Reading a nanobody interface on a CBS domain-containing protein

A lone cysteine sits in a loop of this CBS domain-containing protein from Halobacteria, in a site that also takes in strand and helix surfaces. The binder is a nanobody, numbered sequentially along its chain. No assay stands behind what follows: every structure is modelled, and every outcome is a computed prediction.

Target: MSDATVAEFMTSPVLTVTGDEIALDVAAAMDDQAINSVVVVDEACQAEGILTSTDYVRLTADGVDPTETTVADHMTRDIVTASPDTTLSAVAARMRANDISHVPVVDDEDRVTGILSATDLTSYLANG

Starting nanobody: EVQLVESGGGLVQAGGSLRLSCVASGINNILSKKAWYRQPPGNERDWVATIKARTTDYADSVKGRFTVSRDNAKNTLYLQMNSLEPEDTATYYCWDDFPKIWGQGTLVTVSS

In silico complex, binder last:
């Protein structure tokens, strides 16, 4: 279990948006794709943040018009990432320590190459 | 690294059908405009179809015969080509407007 790496179990391709997208358009796309989170990337495909369904609940509760605001205004910017060589046990520890369920995987140039979820870890344990 | 890989090309008789696939690797931007283009032998690359979210658009020469679609579970863009004509012979390319990348192409040959 502790010998397995992120590269072996990560999900690819990573579903992404850019920070300048209108929040409503992204919500519609997430609903169409049946996903609860999306990685936000810049023009170089480097991870800038993550946007989640919880962010939309907050935005709605705050009375923000989703047609008038961008992803960049609402995404979490201080994200935890991993490299392809990071072990699954190390990622699980990071998820617990930071109370997160998704960890983007980045290369040596900080470009997004994959994502690992708590569900991926559960599937590994269930089948392993 | 972001790549697009087309498949499904081949030789088909006029009146036949083919379905082309384009699979993204690395990232797949869920709001980017995606498109199919084709390059007939000895000619320039021509636009065929576009999809952005649920909105599709087609070149006049293929309307009613071609359908662009995608499979969310497979991160795959499709081009269903029906009622093929010899004039449809071309290398077909997948395009994603973010990060502005082309696939390598798949050859479709329609024989009379």
């Amino acid at each position: 279990m502790s010998d397995a790496t992120v590269a072996e179990f990560m999900t690819s391709p990573v579903l992404t948006v850019t920070g300048d997208e209108i929040a409503l358009d992204v919500a519609a796309a997430m609903d169409d794709q049946a996903i609860n989170s999306v990685v936000v990337v810049d023009e170089a495909c480097q991870a800038e943040g993550i946007l989640t369904s919880t962010d939309y609940v907050r935005l709605t509760a705050d009375g923000v018009d989703p047609t008038e605001t961008t992803v960049a205004d609402h995404m979490t910017r201080d994200i935890v990432t991993a490299s392809p060589d990071t072990t699954l046990s190390a990622v699980a520890a990071r998820m617990r320590a930071n109370d997160i369920s998704h960890v983007p995987v980045v290369d040596d140039e900080d470009r997004v190459t994959g994502i690992l979820s708590a569900t991926d870890l559960t599937s590994y344990l269930a089948n392993g | 690294e972001v790549q697009l890989v087309e498949s499904g090309g081949g030789l088909v008789q006029a009146g036949g059908s083919l379905r082309l696939s384009c699979v993204a690797s690395g990232i797949n931007n869920i709001l980017s405009k995606k498109a199919w283009y084709r390059q007939p032998p000895g000619n320039e690359r021509d636009w065929v179809a576009t999809i952005k979210a649920r909105t599709t658009d087609y070149a006049d020469s293929v309307k009613g015969r071609f359908t662009v679609s995608r499979d969310n579970a497979k991160n795959t863009l499709y081009l269903q080509m029906n009622s093929l004509e010899p004039e449809d012979t071309a290398t077909y390319y997948c395009w994603d407007d973010f990060p502005k990348i082309w696939g390598q192409g798949t050859l479709v040959t329609v024989s009379s």

All edits are to the binder. Each design is built on and compared with the best so far, called the working design.

Binder Asn28, in CDR1, rests against target Pro13 and Leu15 and makes backbone hydrogen bonds with target Val14 and Thr16. How does Asn28Val stack up against the working design? It is predicted to fall behind and is dropped. Valine keeps those contacts, though binder Pro99 loses target Cys45. The local contacts do not explain the result; perhaps a side chain that branches so near the backbone suits this loop's shape poorly.

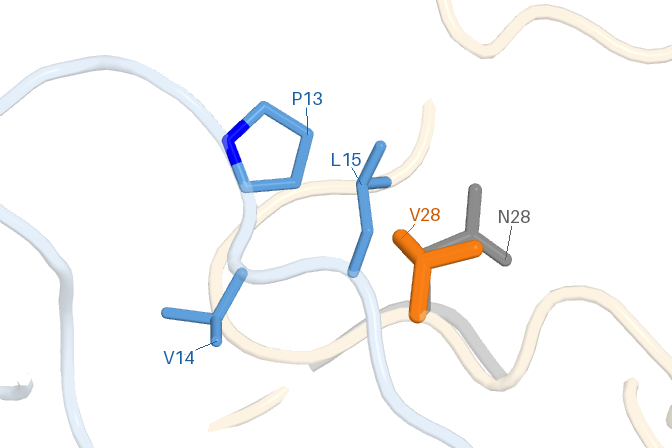
Asn28Val beside target Pro13, Val14 and Leu15, with the old side chain gray, the new one orange and the target's residues blue. These views use one predicted model apiece and draw its polar contacts as dashes; some don't hold up in repeat predictions, and the text doesn't count them.

In CDR1, binder Gly26 bonds backbone to backbone with target Val14. Binder Ile30 does likewise with target Thr16 and lies against Leu15, Val17, Ala29 and Gln33. Are Gly26Lys and Ile30Tyr together likely to hurt the interaction? Yes, the prediction is far worse, and both are discarded. Lysine reaches target Thr113, while tyrosine hydrogen-bonds to target Asp32 but leaves Leu15 and Val17. The ring may fit this greasy patch badly, although the pair does not isolate it.

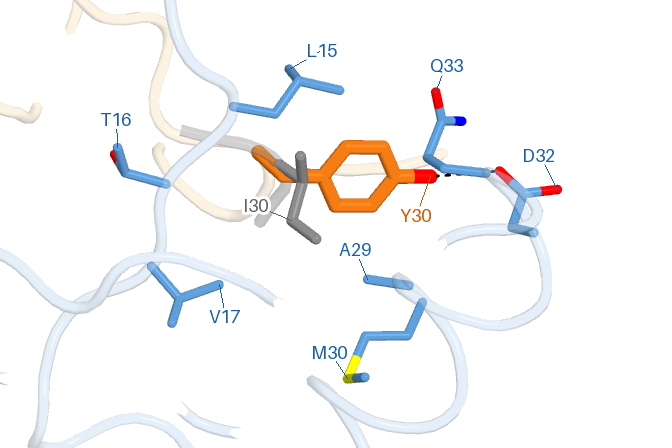
Ile30Tyr with target Leu15, Val17, Ala29, Asp32 and Gln33.

Binder Asn29, in CDR1, only grazes target Thr16, Val17 and Thr18. Binder Phe98, in CDR3, lies across target Thr18, Val41, Asp42, Glu43 and Cys45. Is the design with Asn29His and Phe98Val predicted to bind worse? Yes, much worse, so neither edit stays. Histidine hydrogen-bonds to target Thr16, but valine retains only Thr18. Losing the ring's broad coverage is a plausible cause, though either edit could contribute.

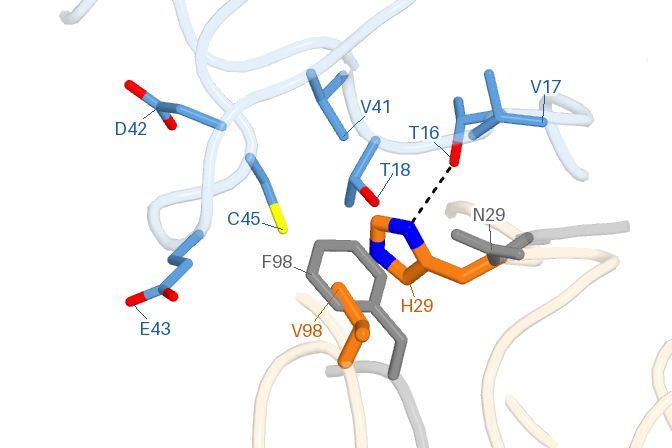
Asn29His and Phe98Val with target Thr16, Thr18, Val41, Asp42, Glu43 and Cys45.

Binder Gly26 offers only its backbone to target Val14, and binder Ile30 covers the patch around target Leu15 and Ala29. Would Gly26Ile with Ile30Leu give a better predicted binder? Yes, and this becomes the working design. Ile26 keeps the backbone bond and adds contact with target Thr113, Leu30 preserves its predecessor's contacts, and binder Asn29 gains a hydrogen bond to target Thr16. Extra nonpolar contact that leaves the patch covered probably helps, but this comparison cannot divide the credit.

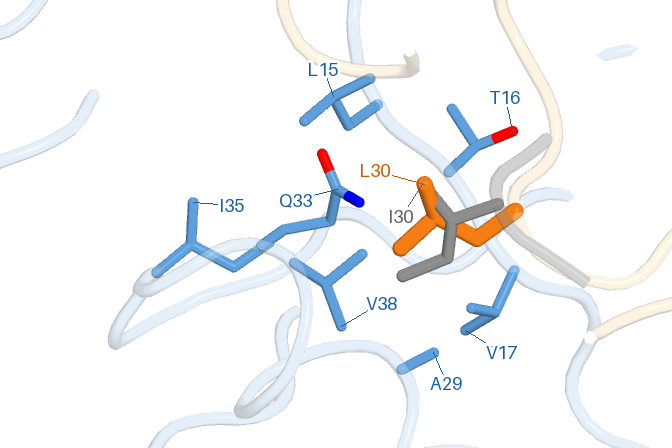
Ile30Leu with target Leu15, Thr16, Val17, Ala29 and Gln33.

Binder Phe98 spans target Thr18 and the stretch from Val41 to Cys45. Is predicted binding worse or better with Phe98Thr? Worse, so phenylalanine stays. Threonine hardly reaches that surface, and a new salt bridge between binder Lys52 and target Glu21 does not make up the difference. A short side chain seems to give up the ring's packing without replacing it.

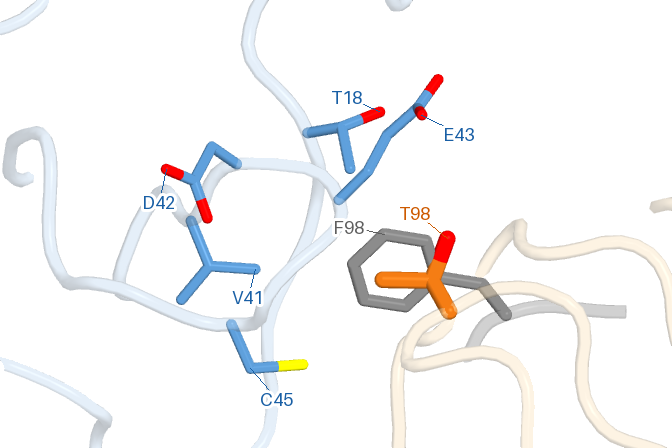
Phe98Thr with target Thr18, Val41, Asp42, Glu43 and Cys45.

Starting from that same ring against target Thr18, Val41 and their neighbors, does Phe98Lys leave predicted binding better or worse? Neither; it looks about equal, and the working design keeps Phe98. Lysine gives up the packing but hydrogen-bonds to target Thr18 and forms salt bridges with Asp20 and Glu21. Its long, positively charged side chain suits these acidic residues, which apparently offsets the loss.

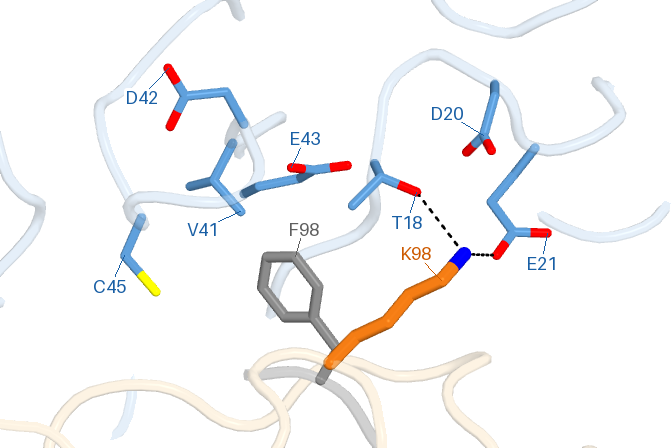
Phe98Lys with target Thr18, Asp20, Glu21, Val41 and Cys45.

Binder Asn29 now hydrogen-bonds to target Thr16. How does Asn29Ser compare with the working design? It trails in the prediction and is set aside. Serine scarcely touches the threonine and may be too short to bond with it. That bond is probably not the whole story, since it also disappears with Phe98Lys at no net cost.

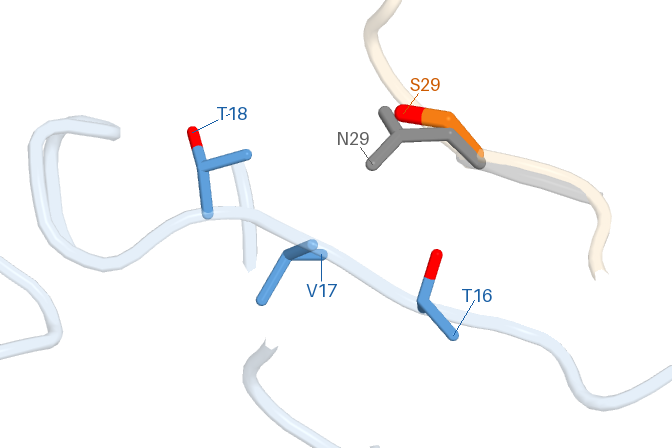
Asn29Ser near target Thr16, Val17 and Thr18.

Binder Leu30 nestles against target Leu15, Val17, Ala29 and Gln33, its backbone paired with Thr16. Is Leu30His likely to harm the interaction? Yes, the predicted loss is large, and leucine stays. The nanobody shifts: histidine hydrogen-bonds to target Thr16 and leaves Leu15, Ala29 and Gln33, while binder Ile26 loses target Val14 and Thr113. A polar ring seems unable to hold the loop in place on this patch as an aliphatic side chain does.

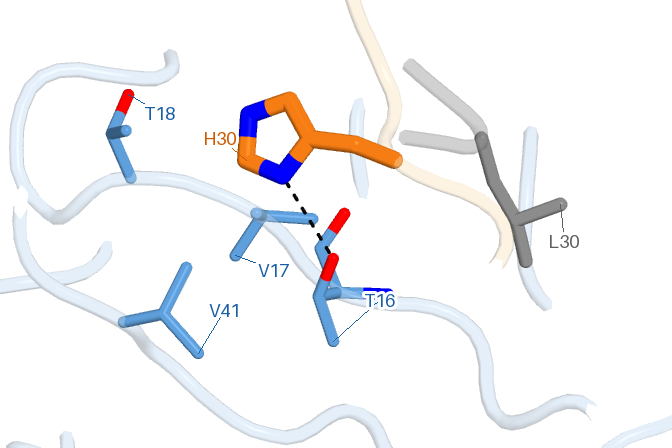
Leu30His with target Thr16, Val17, Thr18 and Val41, the old binder laid onto the new pose.

Binder Ile26 touches target Thr113 and pairs its backbone with target Val14. Is the Ile26Gly design expected to bind worse? Yes, so isoleucine remains. The backbone bond survives, but the Thr113 contact goes. This reversal shows that Ile26 contributes in its own right, perhaps through packing and by making the loop less flexible than glycine does.

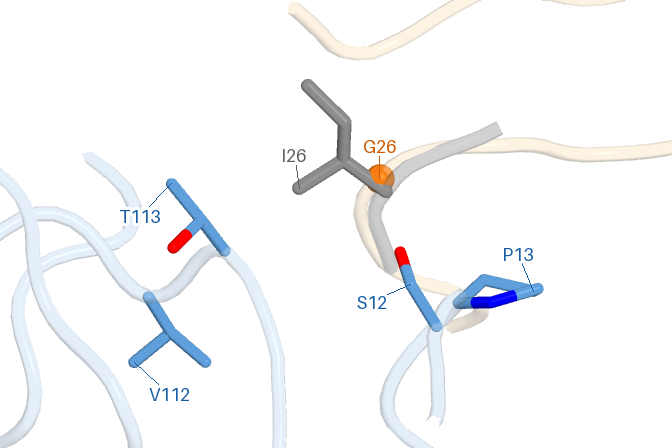
Ile26Gly near target Ser12, Pro13, Val112 and Thr113.

Binder Ile27, in CDR1, sits against target Thr16, Cys45 and Val112, while binder Asn29 bonds to Thr16. Would Ile27Trp with Asn29Tyr make a better predicted binder? No, a far worse one, and both edits are dropped. The model finds no placement it can trust, so no new contacts can be read. The bulky rings may crowd the loop off the target's strand, but neither can be singled out.

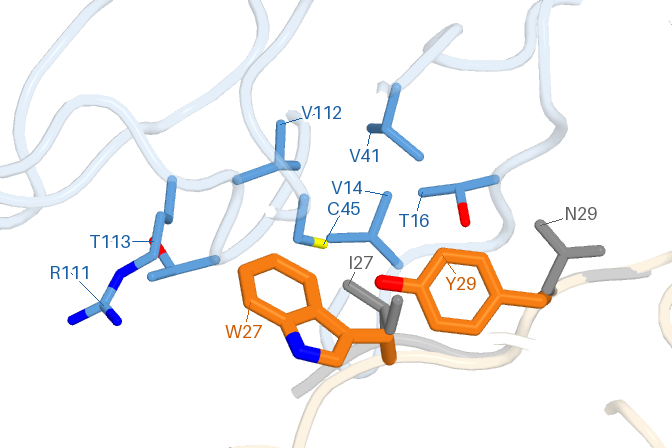
Ile27Trp and Asn29Tyr with target Val14, Thr16, Val41, Cys45 and Val112.

With binder Asn29 still hydrogen-bonded to target Thr16, does Asn29Phe move predicted binding up or down? Sharply down, so asparagine stays. The new ring settles on target Thr18, Val41 and Cys45, while binder Phe98 loses target Val41 and Asp42, and binder Leu30 loses target Leu15. The phenylalanines appear to compete for one surface, so the new packing comes at the expense of the old.

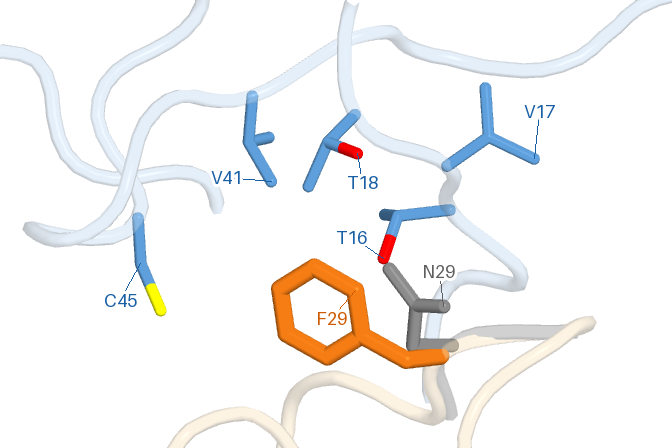
Asn29Phe with target Thr16, Thr18, Val41 and Cys45.

Binder Ile27 reaches target Thr16, Cys45 and Val112. Does Ile27Val leave the nanobody binding better or worse in the model? Worse, and it is not kept. Valine holds on to target Thr16 and Val112 but misses Cys45, and binder Phe98 loses the cysteine too. Isoleucine's extra carbon probably completes a nonpolar cluster where CDR1 and CDR3 meet the target.

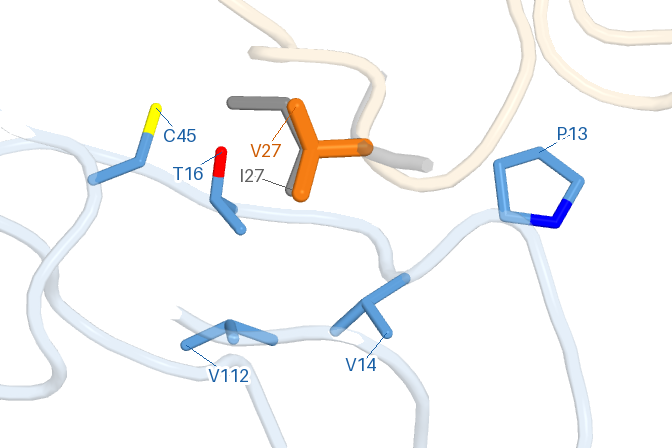
Ile27Val with target Thr16, Cys45 and Val112.

Binder Leu31, in CDR1, leans on target Glu21 and on Asp25, Val26 and Ala29 in the helix. Where does Leu31Ile stand against the working design? Behind it, by prediction, so leucine remains. Isoleucine keeps target Glu21 and Val26 but loses Asp25 and Ala29, and binder Leu30 slips off target Leu15. Since these side chains are isomers, shape is the likely cause: leucine branches farther out and seems to meet the helix better.

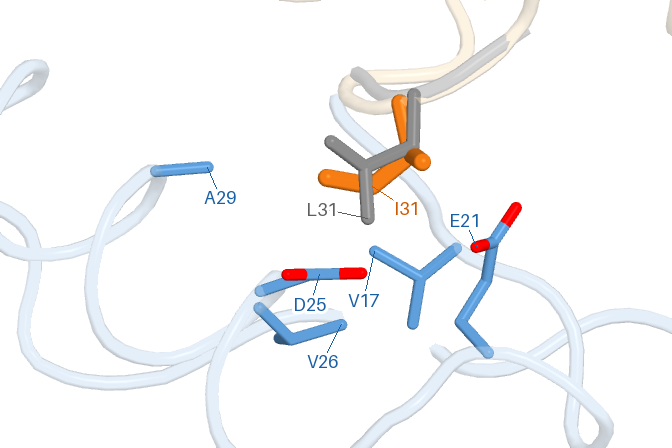
Leu31Ile with target Glu21, Asp25, Val26 and Ala29.

Binder Phe98 covers target Thr18 and the loop around Cys45, which binder Pro99 also touches. Are Phe98Lys and Pro99Ala together likely to weaken the interaction? Yes, greatly in the prediction, and neither is kept. Lysine again finds target Thr18, Asp20 and Glu21, but alanine makes no lasting contact, and binder Ile26 loses target Thr113. Because Phe98Lys alone comes out level, the loss points to Pro99Ala, at least alongside lysine. Proline may both stiffen CDR3 and preserve its hold on the cysteine.

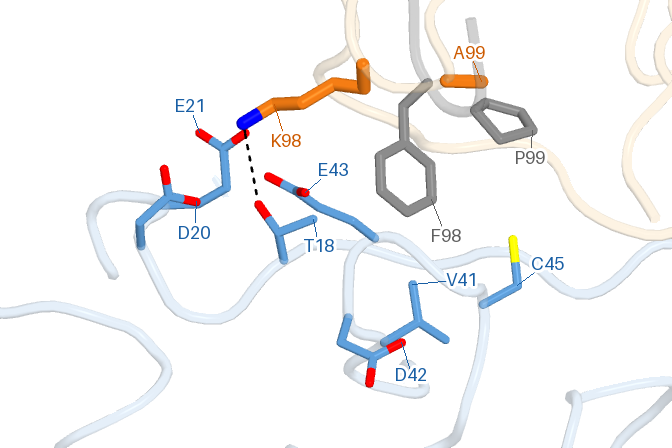
Phe98Lys and Pro99Ala with target Thr18, Asp20, Glu21 and Cys45.

Binder Leu31 fits against target Glu21, Asp25, Val26 and Ala29. Is the Leu31Tyr design predicted to bind worse? Yes, by a wide margin, so it is discarded. Tyrosine touches target Glu21 and hydrogen-bonds to Asp25, but leaves Val26 and Ala29. An exposed polar bond is probably poor payment for that nonpolar fit. As with isoleucine, covering less of the helix goes with a poorer outcome.

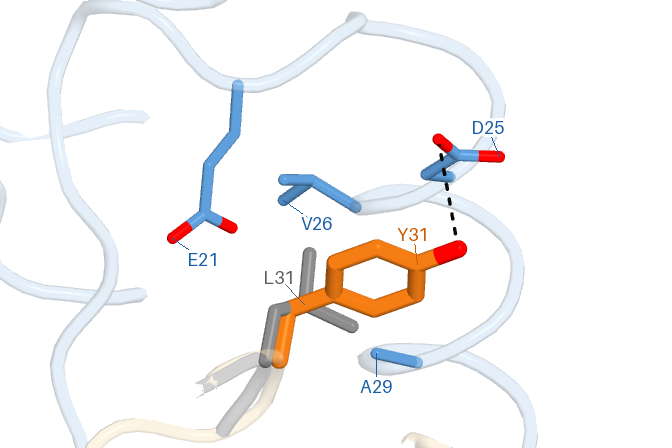
Leu31Tyr with target Glu21, Asp25, Val26 and Ala29.

Binder Asn28 touches target Leu15 and pairs its backbone with target Val14 and Thr16. Would Asn28Asp give a better predicted binder? Yes, and it becomes the working design. Aspartate keeps the pairing and rests on target Pro13 instead of Leu15, while binder framework residues Asn72 and Asn75 gain hydrogen bonds to target Gln33. It forms no salt bridge, and the local contacts do not explain the gain. Given valine's result, a small polar side chain may favor the loop's bound shape.

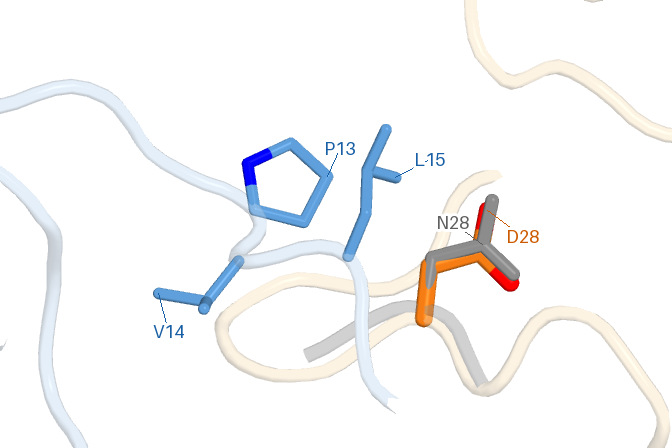
Asn28Asp beside target Pro13, Val14 and Leu15.

The best design overall carries Gly26Ile, Asn28Asp and Ile30Leu. It is predicted to bind better than the starting nanobody, and its interface is modelled with confidence.

Final nanobody: EVQLVESGGGLVQAGGSLRLSCVASIIDNLLSKKAWYRQPPGNERDWVATIKARTTDYADSVKGRFTVSRDNAKNTLYLQMNSLEPEDTATYYCWDDFPKIWGQGTLVTVSS

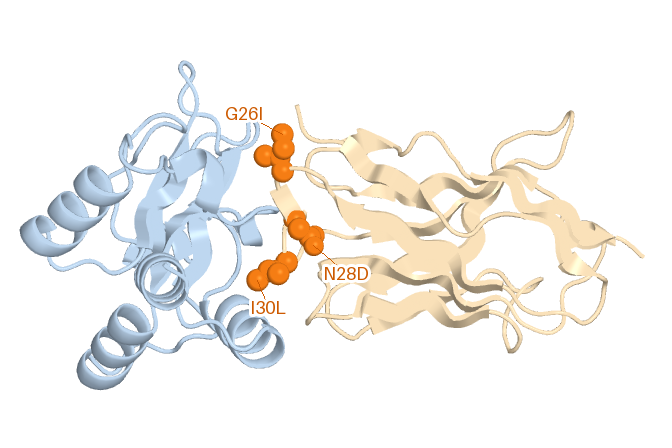
The whole final complex, with the target pale blue, the binder pale orange and the side chains that differ from the start as orange spheres.

The predictions favor a CDR1 whose backbone pairs with target Val14 and Thr16, with well-fitted aliphatic side chains around it. On the binder, that means isoleucine at 26 against target Thr113, isoleucine at 27 reaching target Cys45 and Val112, leucine at 30 over target Leu15 and Ala29, and leucine at 31 on the helix. Leucine's advantage over isoleucine at 30 remains untested on its own. Between these residues, aspartate is favored at 28, and asparagine at 29, although it makes no steady contact in the final model.

In CDR3, position 98 needs reach, either a phenylalanine spread over target Thr18, Val41 and Cys45 or a lysine meeting target Asp20 and Glu21, with proline kept at 99. Binder Arg54 bridges to target Asp32, and binder Asn72 and Asn75 engage target Gln33, though none of these is tested by an edit. The predictions argue against rings at binder positions 29 to 31, shorter side chains at 26, 27, 29 and 98, valine at 28, and trading snug nonpolar packing in CDR1 for a hydrogen bond.